Side-chain replacements in a minibinder against guanylate kinase

The binder covers a largely helical patch on guanylate kinase from a Gammaproteobacteria bacterium, where exposed hydrophobic side chains lie among serines and charged residues. All structures and binding effects here are computed predictions, not measurements.

Target sequence: MNSKSKRSGRLFVISAPSGAGKTSLVNALLRADRSLIASISHTTRPKREGEKEGEHYYFCDRANFVAMQSKSAFLEHACVFGHLYGTSAESVDAHLSKGLDVVLEIDWQGARKVREKEPSVTSIFVLPPSRSALVERLLARGKDSSEEIQRRTNLAVDEISHFDEFDYVLVNDDFDEALVELTNIISSVRNGKLLPKSQVADLVARLLSDKSRFE

Starting binder, 73 residues: SSEEEERRELYEVLKRYYRALRRQRRRERGEDDDEDDEEEDEEMAEQLMRVAENFTLEEIEELKRRVRARIAQ

Co-folded model of the target and the binder:
């Protein structure tokens, strides 16, 4: 049996709770590294003001998404708040076969599904530096009621509880330092070197501490 | 006490934040500022104080600093 297409590129997953600053870090990483490309997801969510087809998402209707799903076209897919999101397996394979490294910006559920199909994936989780930073950054997103802020905080806490499923954990406090650390992880993986895991257990315990107070 | 003072200061900073956000939104829509919404700003700040209810003094001081920095932007 012939092997599948030769893939010299590496697959990376980067996940973060809302408020961790993942998007700005990944954009800066992509600008600095010409061998690294972001995978653009398909979504059934309506396009928002300022979004561009093929840049932020491939926007498609539900019928087209379900057709792709039925043909096993997605490396991972999920339903989030009633909208479907998926990562094209063919698109990812094409880039890896050209020797490009690919970044998937997906949540922990998608990351888990990708690892099942691509055990060699390197996964990175981005943490906020404190509960205060998490709350402040959620406030800064703007237009949300205090009830929505509470709900988003609880969701972020739940997402953070999955940090230990990831190969590397990055704390985004100082942007430039976080970018250097992210770049070092990418570079080390490319060179076949393992970096020590960050020691974040105490930070995570503090980020999650609310749940223990009401027993 | 020092913790009571820090929490009171955080509440005032949050009120300022919500007032600034409300006024920014109204300017984007071409509407004049409306002082009648001050009660809403207070209610939102109070609800946020509940999100931070179990924060330590250090965390309260940090949140206050971070929100002040956002207002200055």

Binder helix 1 meets target Leu139, helix 2 lies along Ser146, Ile149 and Gln150, and the following loop reaches Arg131. Helix 3 covers target Ser132, Val135 and Glu136. Each design is built from and compared with the reference, the highest-scoring binder up to that point. Replacements always refer to the binder.

Q47K+N54E+L63S scores far below the reference. The starting Asn54, in the loop, hydrogen-bonds to target Arg131, while Gln47 rests against Ser146 and Leu63 covers Ser132, Val135 and Glu136. No reliable complex is predicted for the variant. Serine's small polar side chain may leave too much of that surface uncovered.

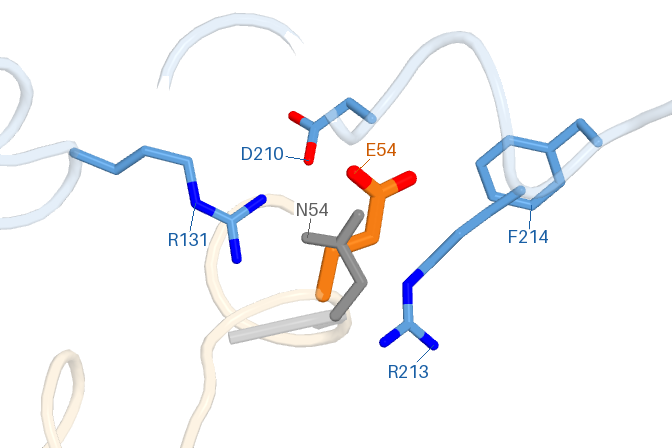
N54E overlaid on the earlier pose near target Arg131, Asp210, Arg213 and Phe214, with the old side chain gray, the new one orange and target residues blue. Throughout, dashed lines are the polar contacts of just the one model drawn; the text follows the consensus of the predictions, so the two can differ.

E62L+L63N is predicted to impair binding. Both sites are in helix 3. Leucine cannot keep Glu62's hydrogen bond to target Ser130 and finds no lasting partner. The binder adopts another pose, with Asn63 hydrogen-bonding to the backbone of target Gly192 and Leu194, suggesting a weakened hold on the original site.

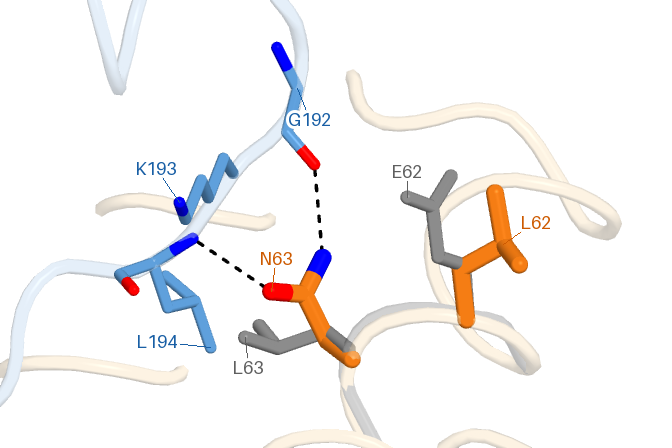
L63N and E62L near target Gly192, Lys193 and Leu194, with the old binder overlaid on the new pose.

With Y18H+N54Q+L63A, predicted affinity decreases sharply. Tyr18 in helix 1 only grazes target Leu139 and Ser146, so the likelier causes are the longer amide at 54, which may misalign with Arg131, and the much smaller alanine at 63. The model cannot place this binder with confidence.

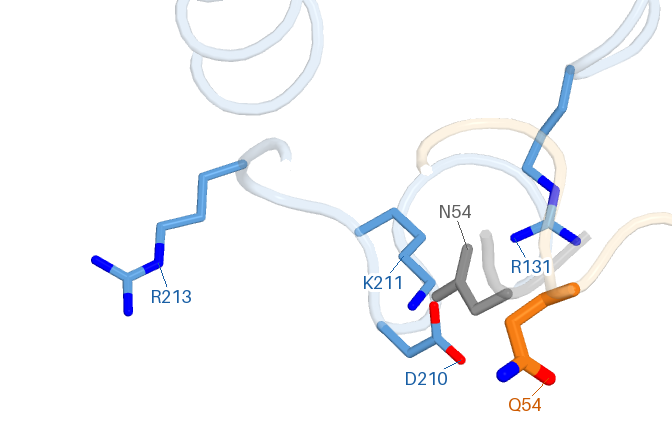
N54Q with target Arg131, Asp210, Lys211 and Arg213.

F55M+L63S also scores far below the reference, and its placement is uncertain. Phe55 in the loop lies against target Arg131 and Ser132, and Leu63 shares Ser132. Exchanging a flat ring for a flexible chain while shrinking its neighbor at the interface plausibly loosens this whole area.

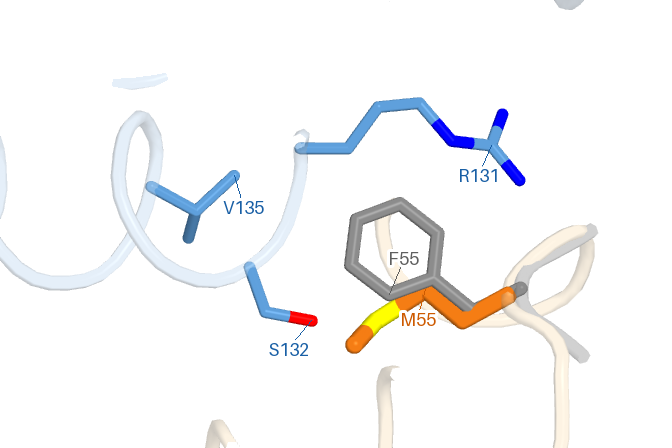
F55M overlaid on the earlier pose near target Arg131, Ser132 and Val135.

Y17E+Q47V+L63I lowers predicted affinity. Tyr17 in helix 1 covers target Leu139 and hydrogen-bonds to its backbone, whereas Glu17 makes no persistent contact. Ile63 retains Ser132 and Val135 but loses Glu136. Val47 adds Gln150 to its Ser146 contact, and binder Arg25 and Glu43 reach Gly142 and Ser146, respectively, but these gains apparently do not compensate.

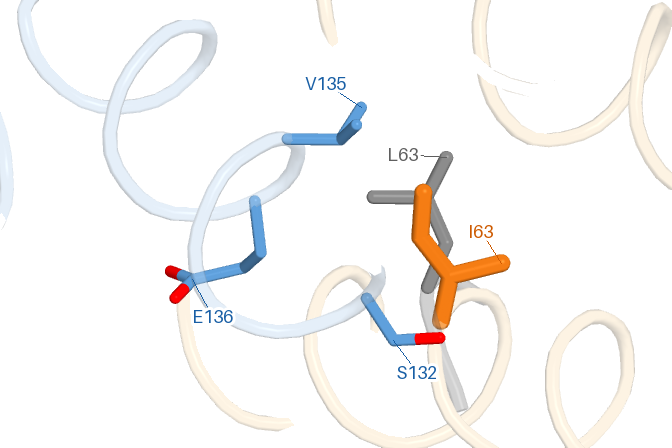
L63I with target Ser132, Val135 and Glu136.

V51F+F55L is predicted to impair binding severely. Val51 in helix 2 sits against target Gln150, where a phenyl ring may be too bulky, and leucine removes the aromatic face beside Arg131. No dependable pose emerges to distinguish these explanations.

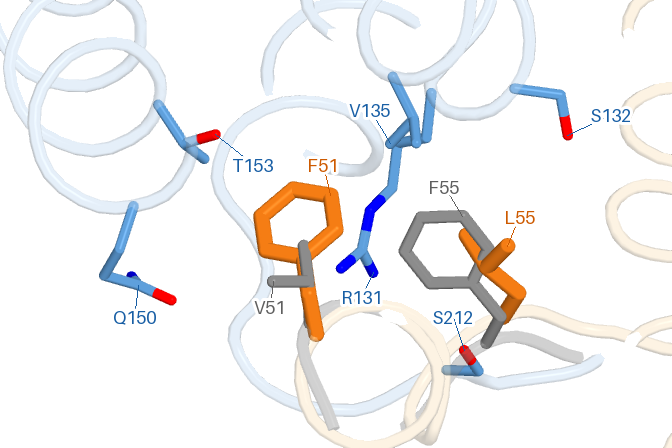
V51F and F55L with target Arg131, Ser132, Val135, Gln150, Thr153 and Ser212.

For L21I+V51D+R66H, predicted affinity decreases greatly. Leu21 in helix 1 only brushes target Gly142. Arg66 in helix 3, despite the nearby positive Arg137, forms a salt bridge to Asp173 and lies across Ala133 and Glu136. The shorter, mostly neutral histidine is unlikely to preserve that bridge, and Asp51 puts charge at a packing position. The complex cannot be modelled reliably.

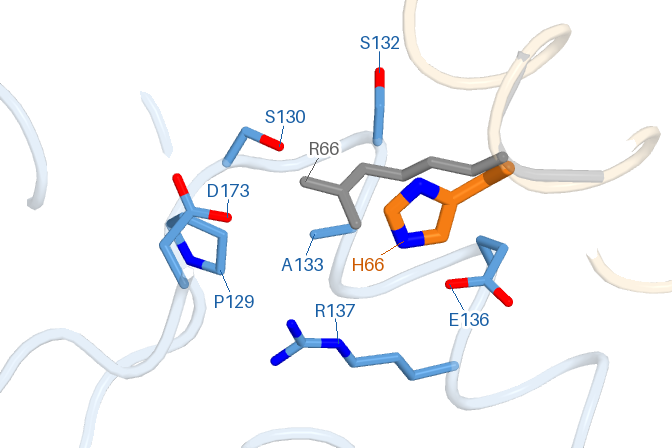
R66H overlaid on the earlier pose near target Pro129, Ser130, Ser132, Ala133, Glu136, Arg137 and Asp173.

V51L+R66H+R70M scores far below the reference, again without a trustworthy pose. Arg70 in helix 3 pairs with target Glu136 and touches Ala140. Replacing both arginines presumably forfeits their salt bridges, so the result says little about leucine at 51 by itself.

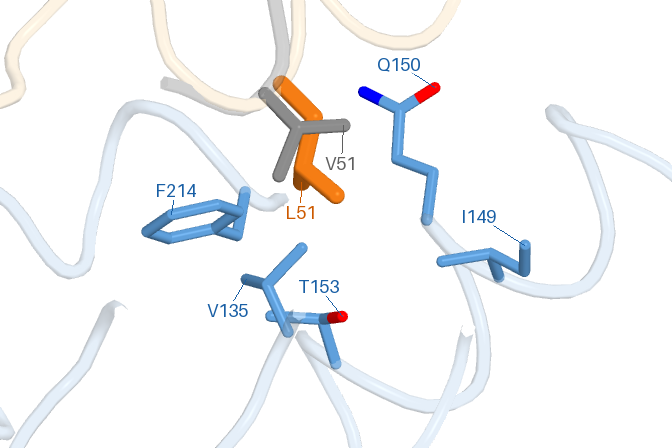
V51L with target Val135, Ile149, Gln150, Thr153 and Phe214.

Y17F+F55I+R70H brings a large decrease in predicted affinity. It removes the hydroxyl from the ring beside target Leu139, the ring beside Arg131, and the arginine paired with Glu136. With the binding mode unresolved, the cost cannot be divided among them.

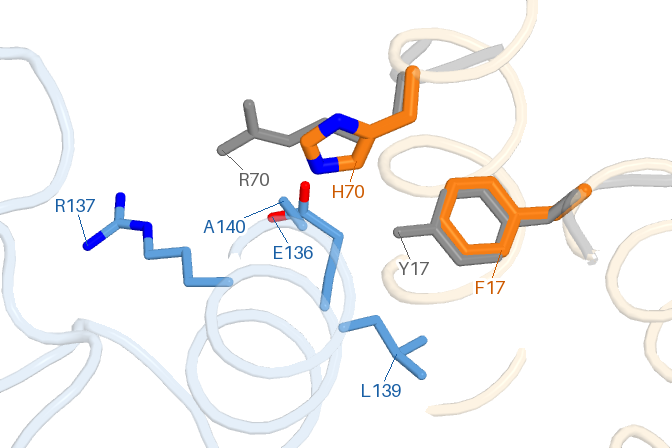
R70H and Y17F overlaid on the earlier pose near target Glu136, Arg137, Leu139 and Ala140.

Y17F+L48M is predicted to improve binding and becomes the reference. Phe17 stays against target Leu139 without tyrosine's hydrogen bond, which therefore appears dispensable. In helix 2, Met48 keeps Leu48's contacts with Leu139 and Ile149 but gives up Ser146. Flexible methionine may fit these hydrophobic side chains more comfortably, although neither replacement is tested alone.

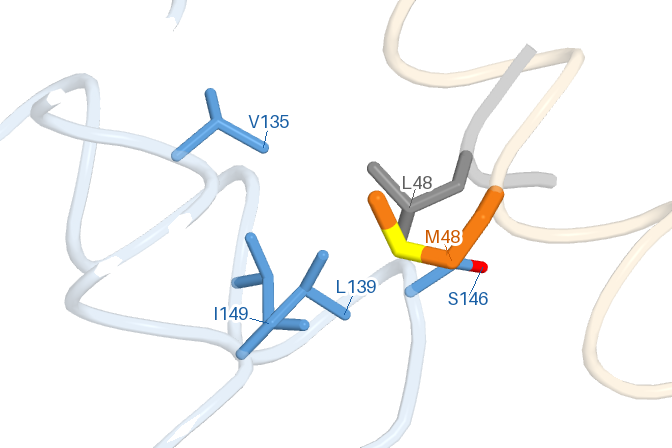
L48M with target Val135, Leu139, Ser146 and Ile149.

F55L+L63I scores far below this reference. Leu55 loses target Ser132 and only skims Arg131 and Phe214, while Ile63 trades Glu136 for Val135. Binder Phe17, Met48 and Asn54 gain contacts with Ala140, Ser145 and Phe214, respectively. The drop despite these additions suggests that shape matters at 55 and 63 beyond hydrophobicity alone.

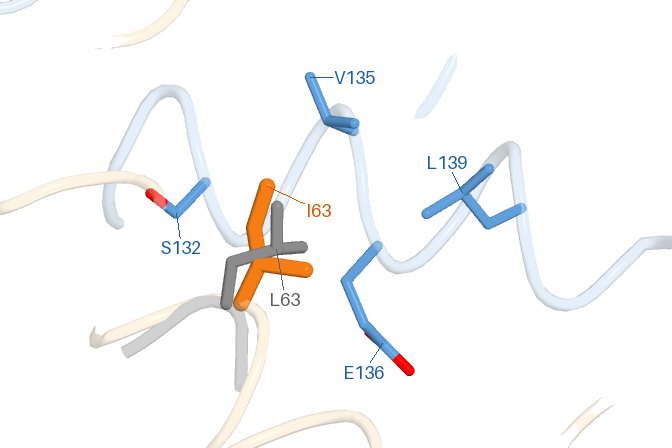
L63I with target Ser132, Val135, Glu136 and Leu139.

With L21E+D32A+A52L, predicted affinity increases, and all three replacements carry forward. Glu21 loses the faint contact with target Gly142, and loop position 32 has no regular target partner before or after. Leu52 in helix 2 now just reaches Val135, and binder Tyr18 settles against Leu139. Extra hydrophobic coverage may help, but these modest changes do not clearly explain the gain.

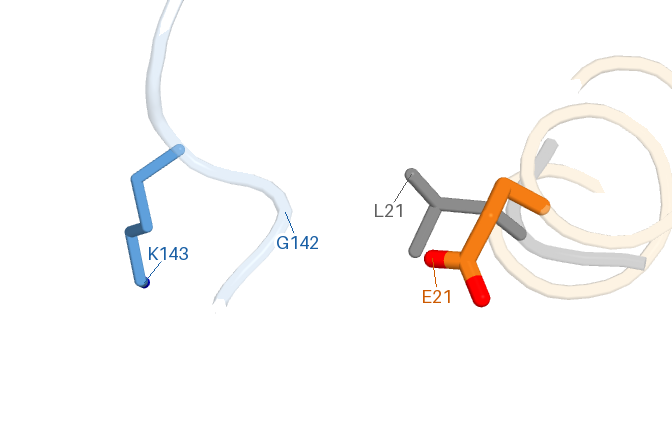
L21E with target Gly142 and Lys143.

M48Q+E59D+L63V is predicted to impair binding heavily and yields no credible pose. In the reference, Met48 touches target Ser146 and Ile149, and Glu59 in helix 3 forms a salt bridge with Arg131 and a backbone hydrogen bond with Ser132. Glutamine brings polarity beside Ile149, aspartate may fall short of Arg131, and valine offers less surface at 63.

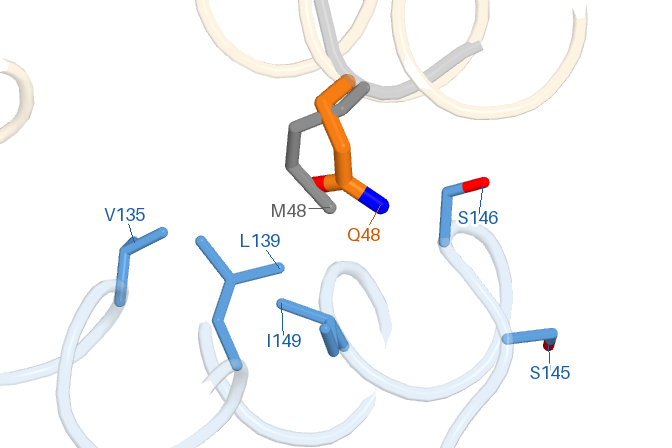
M48Q overlaid on the earlier pose near target Val135, Leu139, Ser145, Ser146 and Ile149.

M44Q+L63F scores above the reference and replaces it. Met44 in helix 2 has by now no consistent target contact; Gln44 lightly touches Ser146, while Met48 stops packing against that serine. Phe63 meets the same Ser132, Val135 and Glu136 as leucine. Its broader ring may cover them more fully, though Gln44 could also contribute.

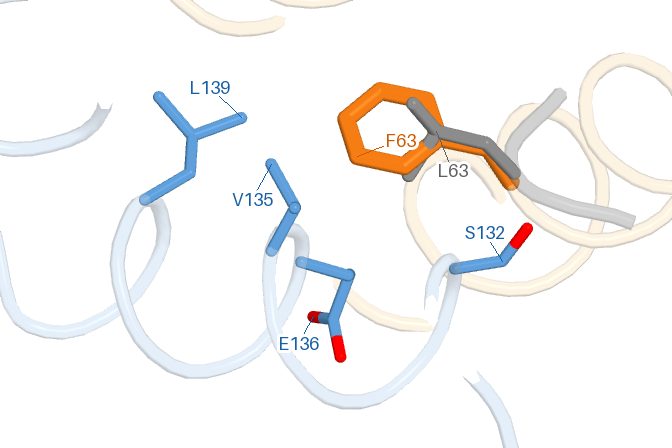
L63F with target Ser132, Val135, Glu136 and Leu139.

N54T+V67A decreases predicted affinity markedly. Thr54 keeps the backbone hydrogen bond with target Arg131 but loses the hydrogen bond and packing that Asn54 makes with Arg213 in the reference. Ala67 in helix 3 retains valine's glancing contact with Glu136 but not Leu139. Binder Met48 and Phe63 gain Leu139, yet Val51 loses Gln150 and Phe63 loses Ser132, suggesting a less favorable seating.

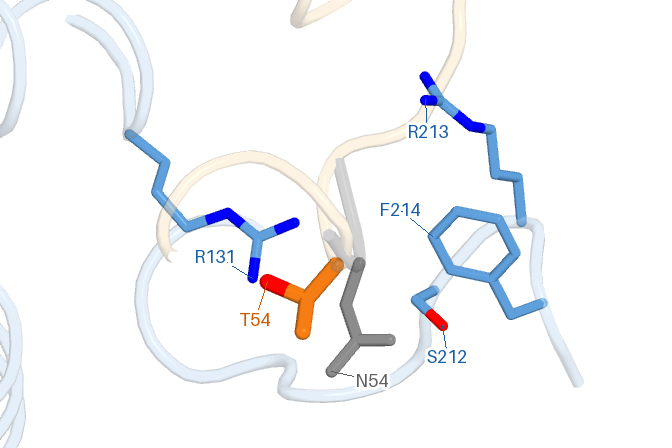
N54T with target Arg131, Ser212, Arg213 and Phe214.

The best design overall carries Y17F+L21E+D32A+M44Q+L48M+A52L+L63F. It scores far above the starting binder, and its interface is predicted with confidence.

Final binder: SSEEEERRELYEVLKRFYRAERRQRRRERGEADDEDDEEEDEEQAEQMMRVLENFTLEEIEEFKRRVRARIAQ

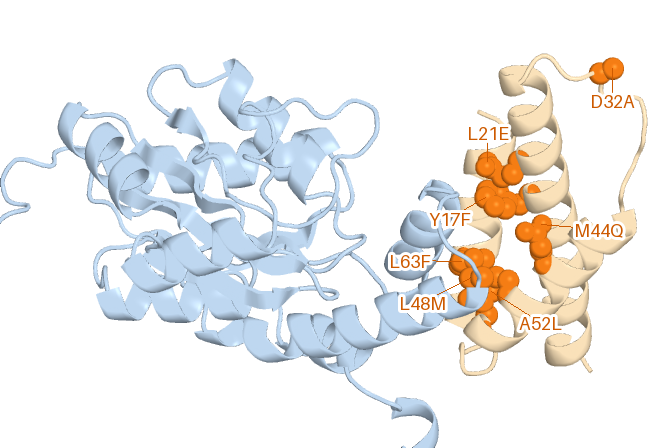
The final complex, with the target pale blue, the binder pale orange and side chains that differ from the start as orange spheres.

Because replacements always come in groups, preferences at single positions are inferences. The predictions favor hydrophobic coverage of this target: aromatic rings at binder positions 17 and 18 against Leu139, methionine at 48 against Ile149, compact valine at 51 against Gln150, and phenylalanines at 55 and 63 over Ser132 and Val135. Around these, they favor keeping Asn54 for target Arg131 and Arg213, Glu59 for Arg131, Glu62 for Ser130, Arg66 for Asp173 and Arg70 for Glu136.

The predictions argue against small, polar or beta-branched residues at 63, nonaromatic residues at 55, bulk or charge at 51, and polar substitutes at 17 or 48. They also discourage replacing Asn54 or shortening or neutralizing the salt-bridge partners. Polar side chains appear better tolerated at the margins, at positions 21 and 44.